The target is a DUF507 domain-containing protein from an Acidobacteriota bacterium.

Target sequence: MRLTSDEIEFLSRKIVKTLVAEGKLEVDSQPRVMGDIMKVITDEMSVEDRLNEEVRAVLMQHAAEMERSNMSYTDMFKMLKKKMAKEKGIIL

Starting nanobody, numbered sequentially along the chain: EVQLVESGGGLVQTGDSLRLSCAASGSGGITLMMAWFRQAPGKQRELVARVITESNIAYADFAKVRFTISRDTAKQTVYLQMSSLRPEDTAVYYCAVLNTRGFYWGQGTQVTVSS

Co-folded model of the target and the binder:
Amino acid sequence: MRLTSDEIEFLSRKIVKTLVAEGKLEVDSQPRVMGDIMKVITDEMSVEDRLNEEVRAVLMQHAAEMERSNMSYTDMFKMLKKKMAKEKGIIL
Amino acid sequence: EVQLVESGGGLVQTGDSLRLSCAASGSGGITLMMAWFRQAPGKQRELVARVITESNIAYADFAKVRFTISRDTAKQTVYLQMSSLRPEDTAVYYCAVLNTRGFYWGQGTQVTVSS
């Protein structure tokens, strides 16, 4: 799910080259559009990282209560993340 | 902020049944879990039962046979049906909710079982 910066650059370059080859993008616009695509991909991956931090914060704040509720940390993380993502409109 | 109001406690005899209710109100978050805990005098608060979905329920060992947890999602209410009550069930019973914003406790309702 997480892409490296090299993978993001490769994907962005491939998309832009395809658009130029199909006549849908001017060659002079290629560097700018490539930069825009890379930013969009990077921003989408950052959304999940921020969500994970929010989930972790809730669970850390209530660690004692969770332990007494007979639930594993891993299961609670997954369930809470799913519900928070739905609440925020984040697709996982 | 979620507010939890317990009801249904009281003084009963050994062998009696009692049904506790807890209504959750307020805004914020999506509910993950509702639960009942209890605290007897001089003891630590302990889990009685918790429900996530109708197919994901856990009970403490002392509660498995005699108690049933259920919830009404439309009313945001959780219930604890207690049967064959014993003096050792005497405690303050607390409702608890975990949602996407945090973990919340009710004020508690006293259950006293006389011999």
């Amino acid at each position: 799910m997480r892409l490296t910066s090299d993978e993001i650059e490769f994907l962005s370059r491939k998309i832009v080259k395809t658009l130029v080859a199909e006549g849908k993008l001017e060659v002079d616009s290629q560097p700018r559009v490539m930069g825009d695509i890379m930013k969009v991909i990077t921003d989408e991956m950052s959304v999940e990282d921020r969500l994970n931090e929010e989930v972790r914060a809730v669970l850390m704040q209530h660690a004692a209560e969770m332990e007494r509720s007979n639930m594993s940390y891993t299961d609670m993380f997954k369930m809470l993340k799913k519900k928070m993502a739905k609440e925020k409109g984040i697709i996982l | 902020e979620v507010q939890l109001v317990e009801s249904g406690g009281g003084l009963v005899q050994t062998g009696d049944s009692l049904r506790l209710s807890c209504a959750a109100s307020g805004s914020g978050g999506i509910t993950l879990m509702m639960a009942w805990f209890r605290q007897a005098p001089g003891k630590q608060r302990e889990l009685v039962a918790r429900v996530i979905t109708e197919s994901n329920i856990a009970y403490a060992d002392f509660a498995k046979v005699r108690f049933t947890i259920s919830r009404d999602t439309a009313k945001q209410t959780v219930y604890l049906q207690m049967s064959s009550l014993r003096p050792e069930d005497t405690a303050v019973y607390y409702c608890a909710v975990l949602n996407t914003r945090g973990f919340y406790w009710g004020q508690g309702t006293q259950v006293t079982v006389s011999s």

All structures and outcomes here are predictions from a model, and none has been checked by experiment.

Round 1 makes two changes to the nanobody, Arg50→Tyr in CDR2 and Phe103→Thr in CDR3. The starting design, our parent sequence, has no reliable placement on the target, so neither old residue has known partners. The modelled interface deteriorates. The variant is not reliably placed either, leaving no contacts to explain why.

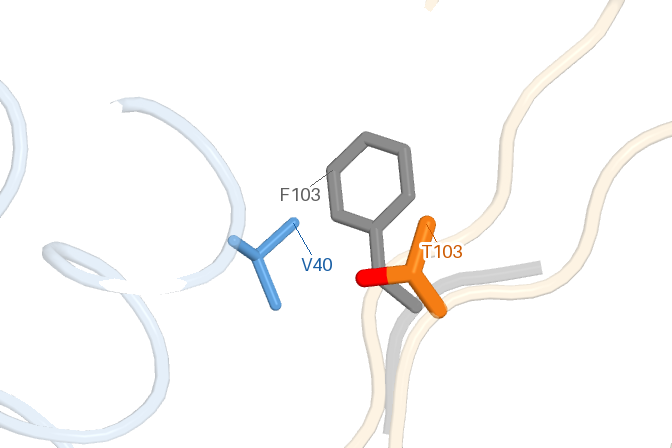
Phe103→Thr near target Val40, with the old binder laid onto the new pose, the old side chain gray, the new one orange and target residues blue. Each close-up shows one of several predicted models, with close polar atoms joined by dashes; some don't hold up in repeat predictions, and the text doesn't count them.

Round 2 returns to the parent for Leu98→Arg and Phe103→Leu, two CDR3 positions without assigned contacts. Again the modelled interface deteriorates. The pose stays uncertain, and the effect of the added charge cannot be separated from that of the lost ring.

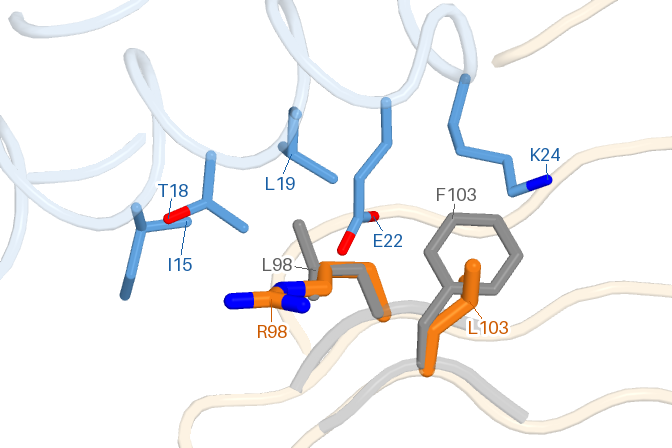
Phe103→Leu and Leu98→Arg, old binder overlaid on the new pose, with target Ile15, Thr18, Leu19, Glu22 and Lys24.

Round 3 tries Leu32→Arg, putting a charge in place of a hydrophobic CDR1 residue whose partners are unknown. The result is a poorer modelled interface, still without a dependable pose, so leucine stays.

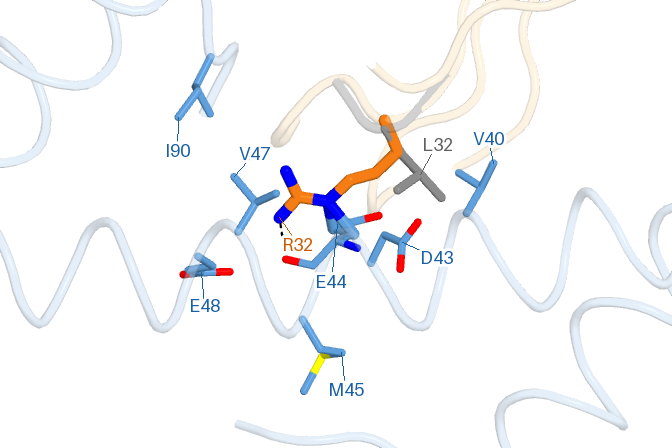
Leu32→Arg, old binder overlaid on the new pose, with target residues including Asp43, Glu44 and Glu48.

In round 4, Phe103→His swaps the still unplaced phenyl ring for a smaller, polar one. The modelled interface deteriorates, and no trustworthy contacts emerge.

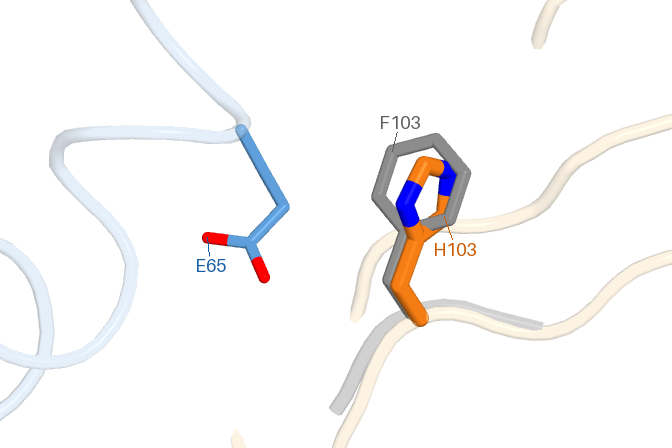
Phe103→His, old binder overlaid on the new pose, with target Glu65.

Round 5 puts a flexible amide at the same position with Phe103→Gln. This too worsens the modelled interface. Both single changes suggest that polar side chains are unwelcome here, though without a settled pose the inference is weak.

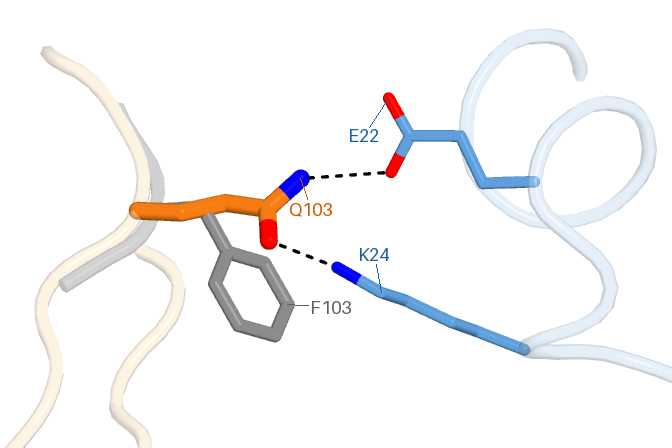
Phe103→Gln, old binder overlaid on the new pose, with target Glu22 and Lys24.

Round 6 introduces Ile30→Glu in CDR1, where the isoleucine has no established partners. The modelled interface improves, and the variant becomes the parent sequence. There is now a credible pose: Glu30 forms a salt bridge with target Lys83, lies against Lys86 and makes a backbone hydrogen bond to Glu87. A negative charge beside two lysines plausibly helps settle the loop on this helix.

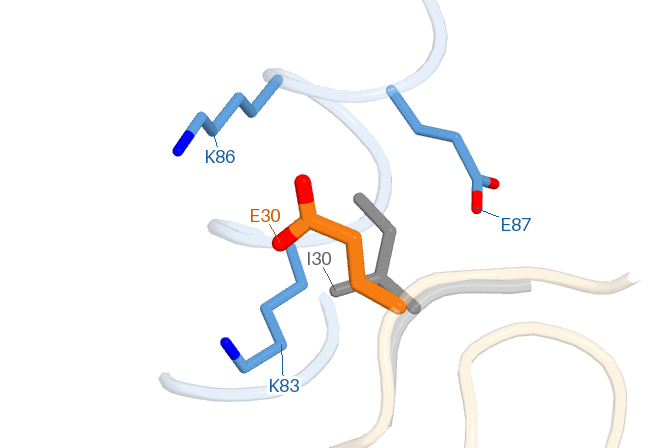
Ile30→Glu with target Lys83, Lys86 and Glu87.

Round 7 combines Arg50→Gln and Leu98→Tyr. In the parent, Arg50 hydrogen-bonds to the backbone of target Ser69 and Asn70 and rests on Met71, while Leu98 touches target Met76. The modelled interface deteriorates sharply, and the pose is no longer reliable. Glutamine may be too short to replace arginine, or tyrosine too bulky for leucine's place; the pair does not tell us which.

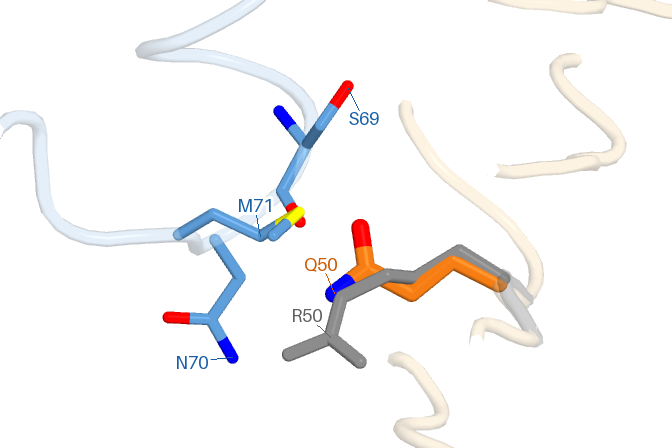
Arg50→Gln, the variant laid onto the earlier pose, with target Ser69, Asn70 and Met71.

Round 8 pairs Ile52→Leu in CDR2 with Thr100→Val in CDR3. Ile52 sits against target Met71 and Met79. Thr100 contacts target Leu80, Lys83, Met84 and Glu87, hydrogen-bonding to the last. The modelled interface deteriorates, and the placement becomes uncertain. Valine has threonine's shape but no hydroxyl, so a lost hydrogen bond is one candidate and leucine's different branching is another.

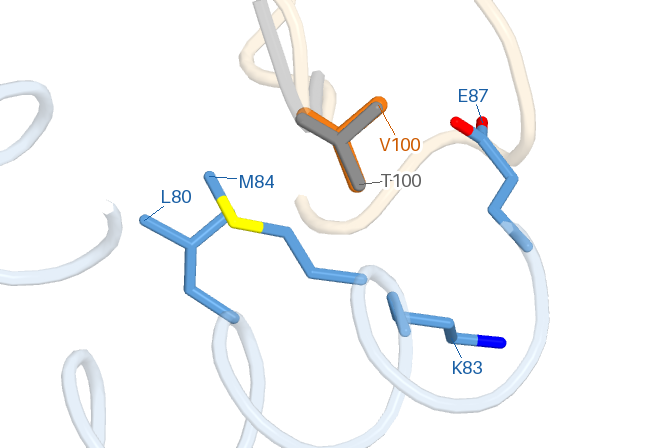
Thr100→Val with target Leu80, Lys83, Met84 and Glu87.

Round 9 tests Arg50→Lys alone, at the residue that bonds to the target's Ser69–Asn70 backbone and touches Met71. The modelled interface is essentially unchanged, and the parent is kept. Lys50 preserves the hydrogen bonds but not the Met71 contact. Elsewhere, binder Leu32 gains target Leu80, and binder Arg45 loses a backbone hydrogen bond to target Arg68. A long, positively charged donor seems to be what this loop needs.

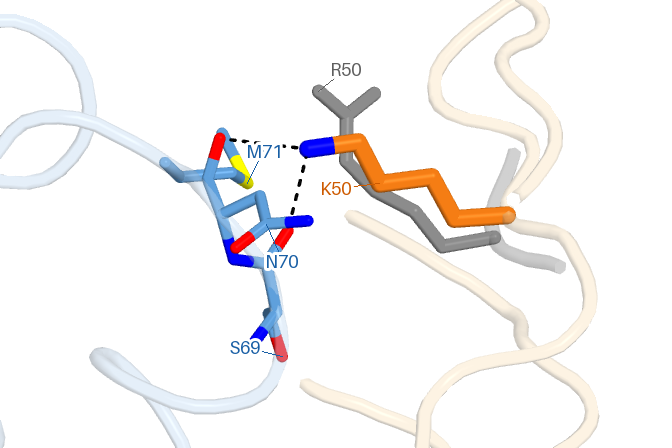
Arg50→Lys with target Ser69, Asn70 and Met71.

Round 10 brings Glu30→Ile and Gly102→Ser. Glu30 holds the salt bridge to target Lys83, along with its Lys86 and Glu87 contacts, and Gly102 in CDR3 only grazes target Val58 and His62. The modelled interface improves, and both changes are carried forward. Ile30 nestles against target Leu80, Lys83 and Met84, while Ser102 just brushes His62. Binder Thr31 gains a backbone hydrogen bond to target Lys83, and binder Leu32 shifts from Lys83 to Leu80. Target Met71 trades binder Arg50 for Met33, and the bond from binder Arg45 disappears.

Notice that this sequence differs from the start only by Ser102, which is therefore enough to give a credible pose. With so little contact, serine may act by making CDR3 less flexible than glycine does.

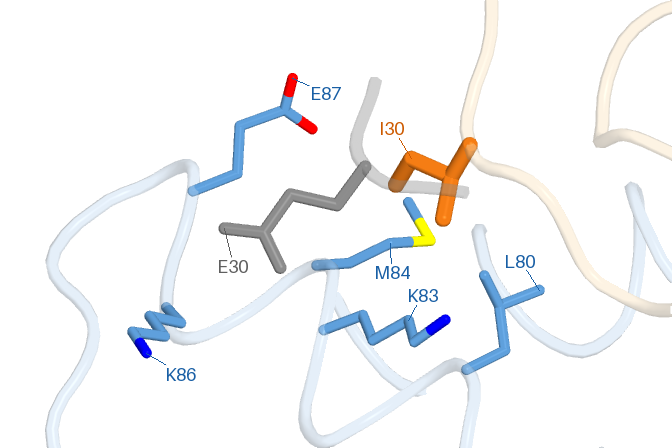
Glu30→Ile with target Leu80, Lys83, Met84, Lys86 and Glu87.

Round 11 applies Leu98→Trp and Arg101→Lys in CDR3. Leu98 now lies against target His62 and Met71, whereas Arg101 hardly reaches His62. The modelled interface deteriorates greatly, and no dependable pose remains. Crowding by tryptophan would fit the earlier result with tyrosine, but neither ring was tried alone.

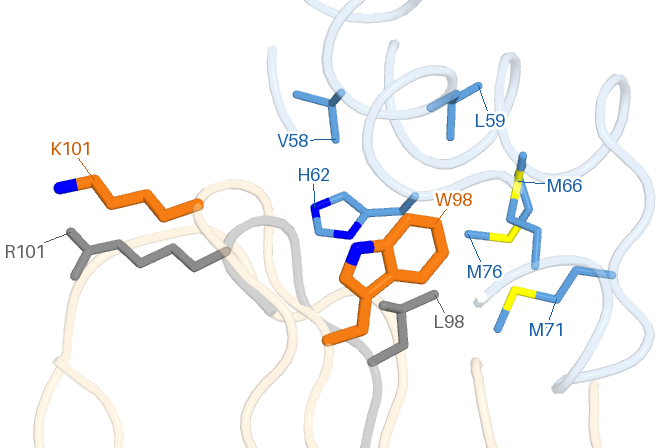
Leu98→Trp and Arg101→Lys with target residues including His62, Met66, Met71 and Met76.

Round 12 makes the single change Thr31→Arg, at the CDR1 residue with a backbone hydrogen bond to target Lys83. A poorer modelled interface follows. Arg31 keeps that bond, and binder Phe37 even gains a contact with target Ser69, so the contacts do not account for the decline.

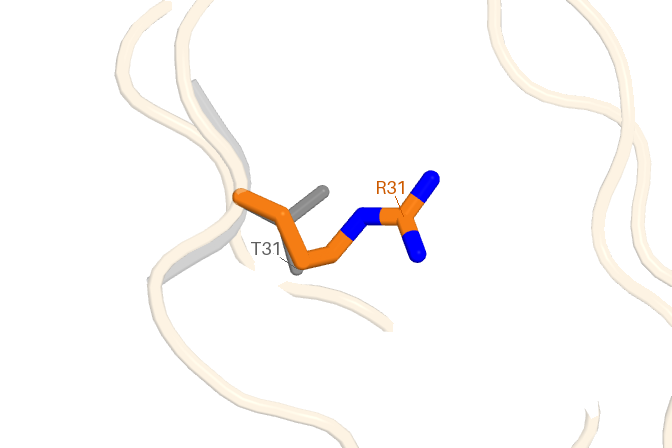
Thr31→Arg, with no target residue close enough to be drawn.

Round 13 alters CDR2 with Ile52→Thr and Glu54→Asp. Ile52 touches target Met71 and Met76, and Glu54 has no consistent partner. The modelled interface improves, giving a new parent. Thr52 only skims Met76, Asp54 now rests on target Met79, and binder Thr31 loses its bond to target Lys83. The two smaller side chains may let the loop sit differently against the helix, but neither can be credited alone.

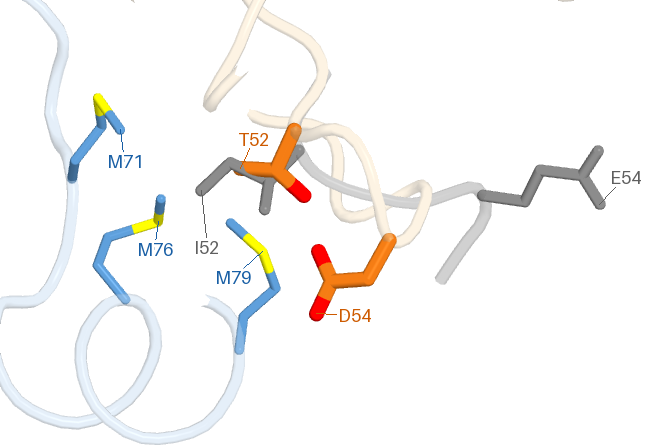
Ile52→Thr and Glu54→Asp with target Met71, Met76 and Met79.

Round 14 combines Asn56→Lys in CDR2 with Phe103→Met. Asn56 makes no steady contact, and Phe103 leans on target Glu65. The modelled interface improves, and both changes join the parent sequence. Lys56 lies against target Asp75 and forms a salt bridge with it, while Met103 keeps the Glu65 contact. Binder Leu98 also reaches Glu65, and target Met79 gains binder Thr53 while losing Leu32. The new charge pair is an appealing explanation, although methionine, flexible and still nonpolar, may contribute.

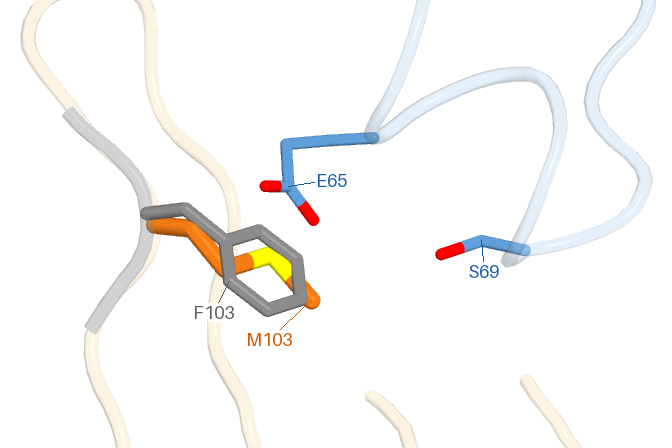
Phe103→Met with target Glu65 and Ser69.

Round 15 tries Met33→Gln in CDR1 and Arg101→Thr. Met33 presses against target Ser69 and Met71, and Arg101 only brushes target Gln61 and His62. The modelled interface deteriorates severely, and the pose becomes unreliable. A polar amide may suit the methionine surface poorly. However, both rounds that replace Arg101 go badly, so it could matter more than its contacts suggest.

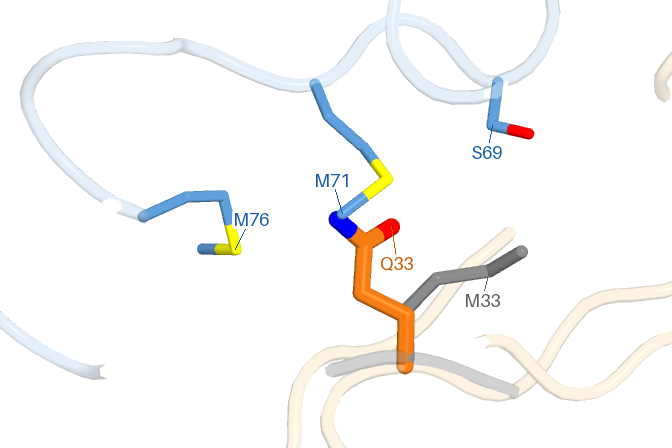
Met33→Gln, the variant laid onto the earlier pose, with target Ser69, Met71 and Met76.

Round 16 removes two hydroxyl groups with Thr52→Val and Ser102→Ala. In the current parent, Thr52 rests on target Met76 and Ser102 grazes target His62. The modelled interface deteriorates. Val52 touches both Met76 and Met79, and Ala102 still grazes His62. Binder Thr31 regains its bond to target Lys83 and binder Leu32 reaches Met76, while binder Thr53 loses Met79. These contacts offer no clear explanation; added hydrophobic contact does not guarantee a better design.

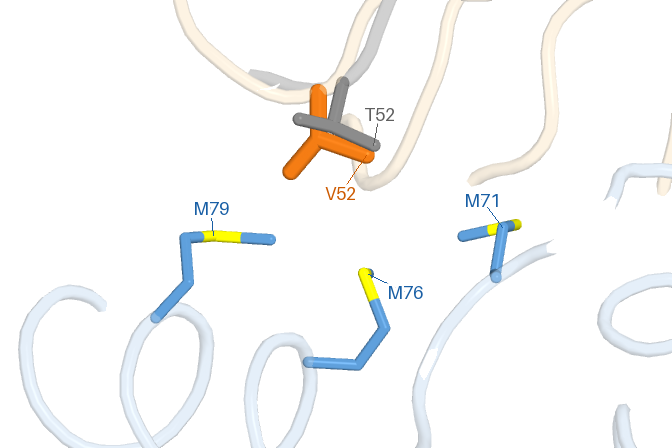
Thr52→Val with target Met71, Met76 and Met79.

The best design overall comes from round 14 and carries Ile52→Thr, Glu54→Asp, Asn56→Lys, Gly102→Ser and Phe103→Met. Its modelled interface is far better than that of the start, though predicted with only moderate confidence.

Final sequence: EVQLVESGGGLVQTGDSLRLSCAASGSGGITLMMAWFRQAPGKQRELVARVTTDSKIAYADFAKVRFTISRDTAKQTVYLQMSSLRPEDTAVYYCAVLNTRSMYWGQGTQVTVSS

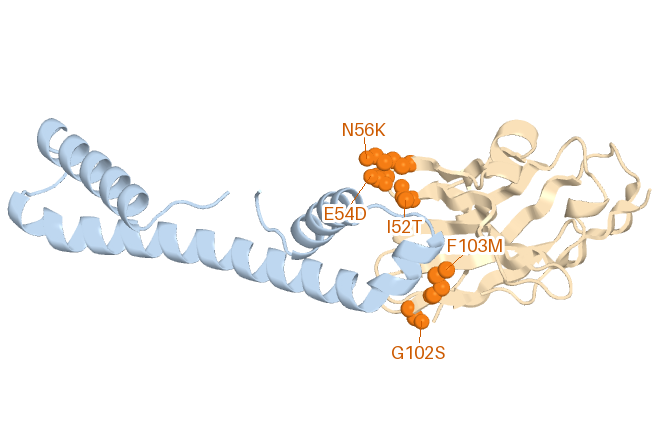
The final complex, with the target pale blue, the binder pale orange and side chains that differ from the start as orange spheres.

The predictions favor a binder that covers two target helices and the loop between them, largely with medium-sized nonpolar side chains. Binder Ile30 and Leu32 meet target Leu80, and binder Met33 and Leu98 meet target Met71. Position 30 also works as glutamate, paired with target Lys83. Small polar residues at binder positions 52 to 54 lie along target Met76 and Met79, and binder Met103 leans on target Glu65.

Polar contacts complete the site. The models favor arginine or lysine at binder position 50 for the target's Ser69–Asn70 backbone, and lysine at 56 opposite target Asp75. Binder Asn99 and Thr100 make backbone hydrogen bonds to target His62, with Thr100 also touching target Val58 and Leu80, and serine is preferred over glycine at binder position 102.

On the binder, the predictions argue against arginine at 31 or 32 and, from uncertain poses, histidine or glutamine at 103. Large aromatics at 98, glutamine at 33 or 50, leucine at 52, valine at 52 or 100 and replacement of Arg101 are also suspect, though each was tried only alongside another change.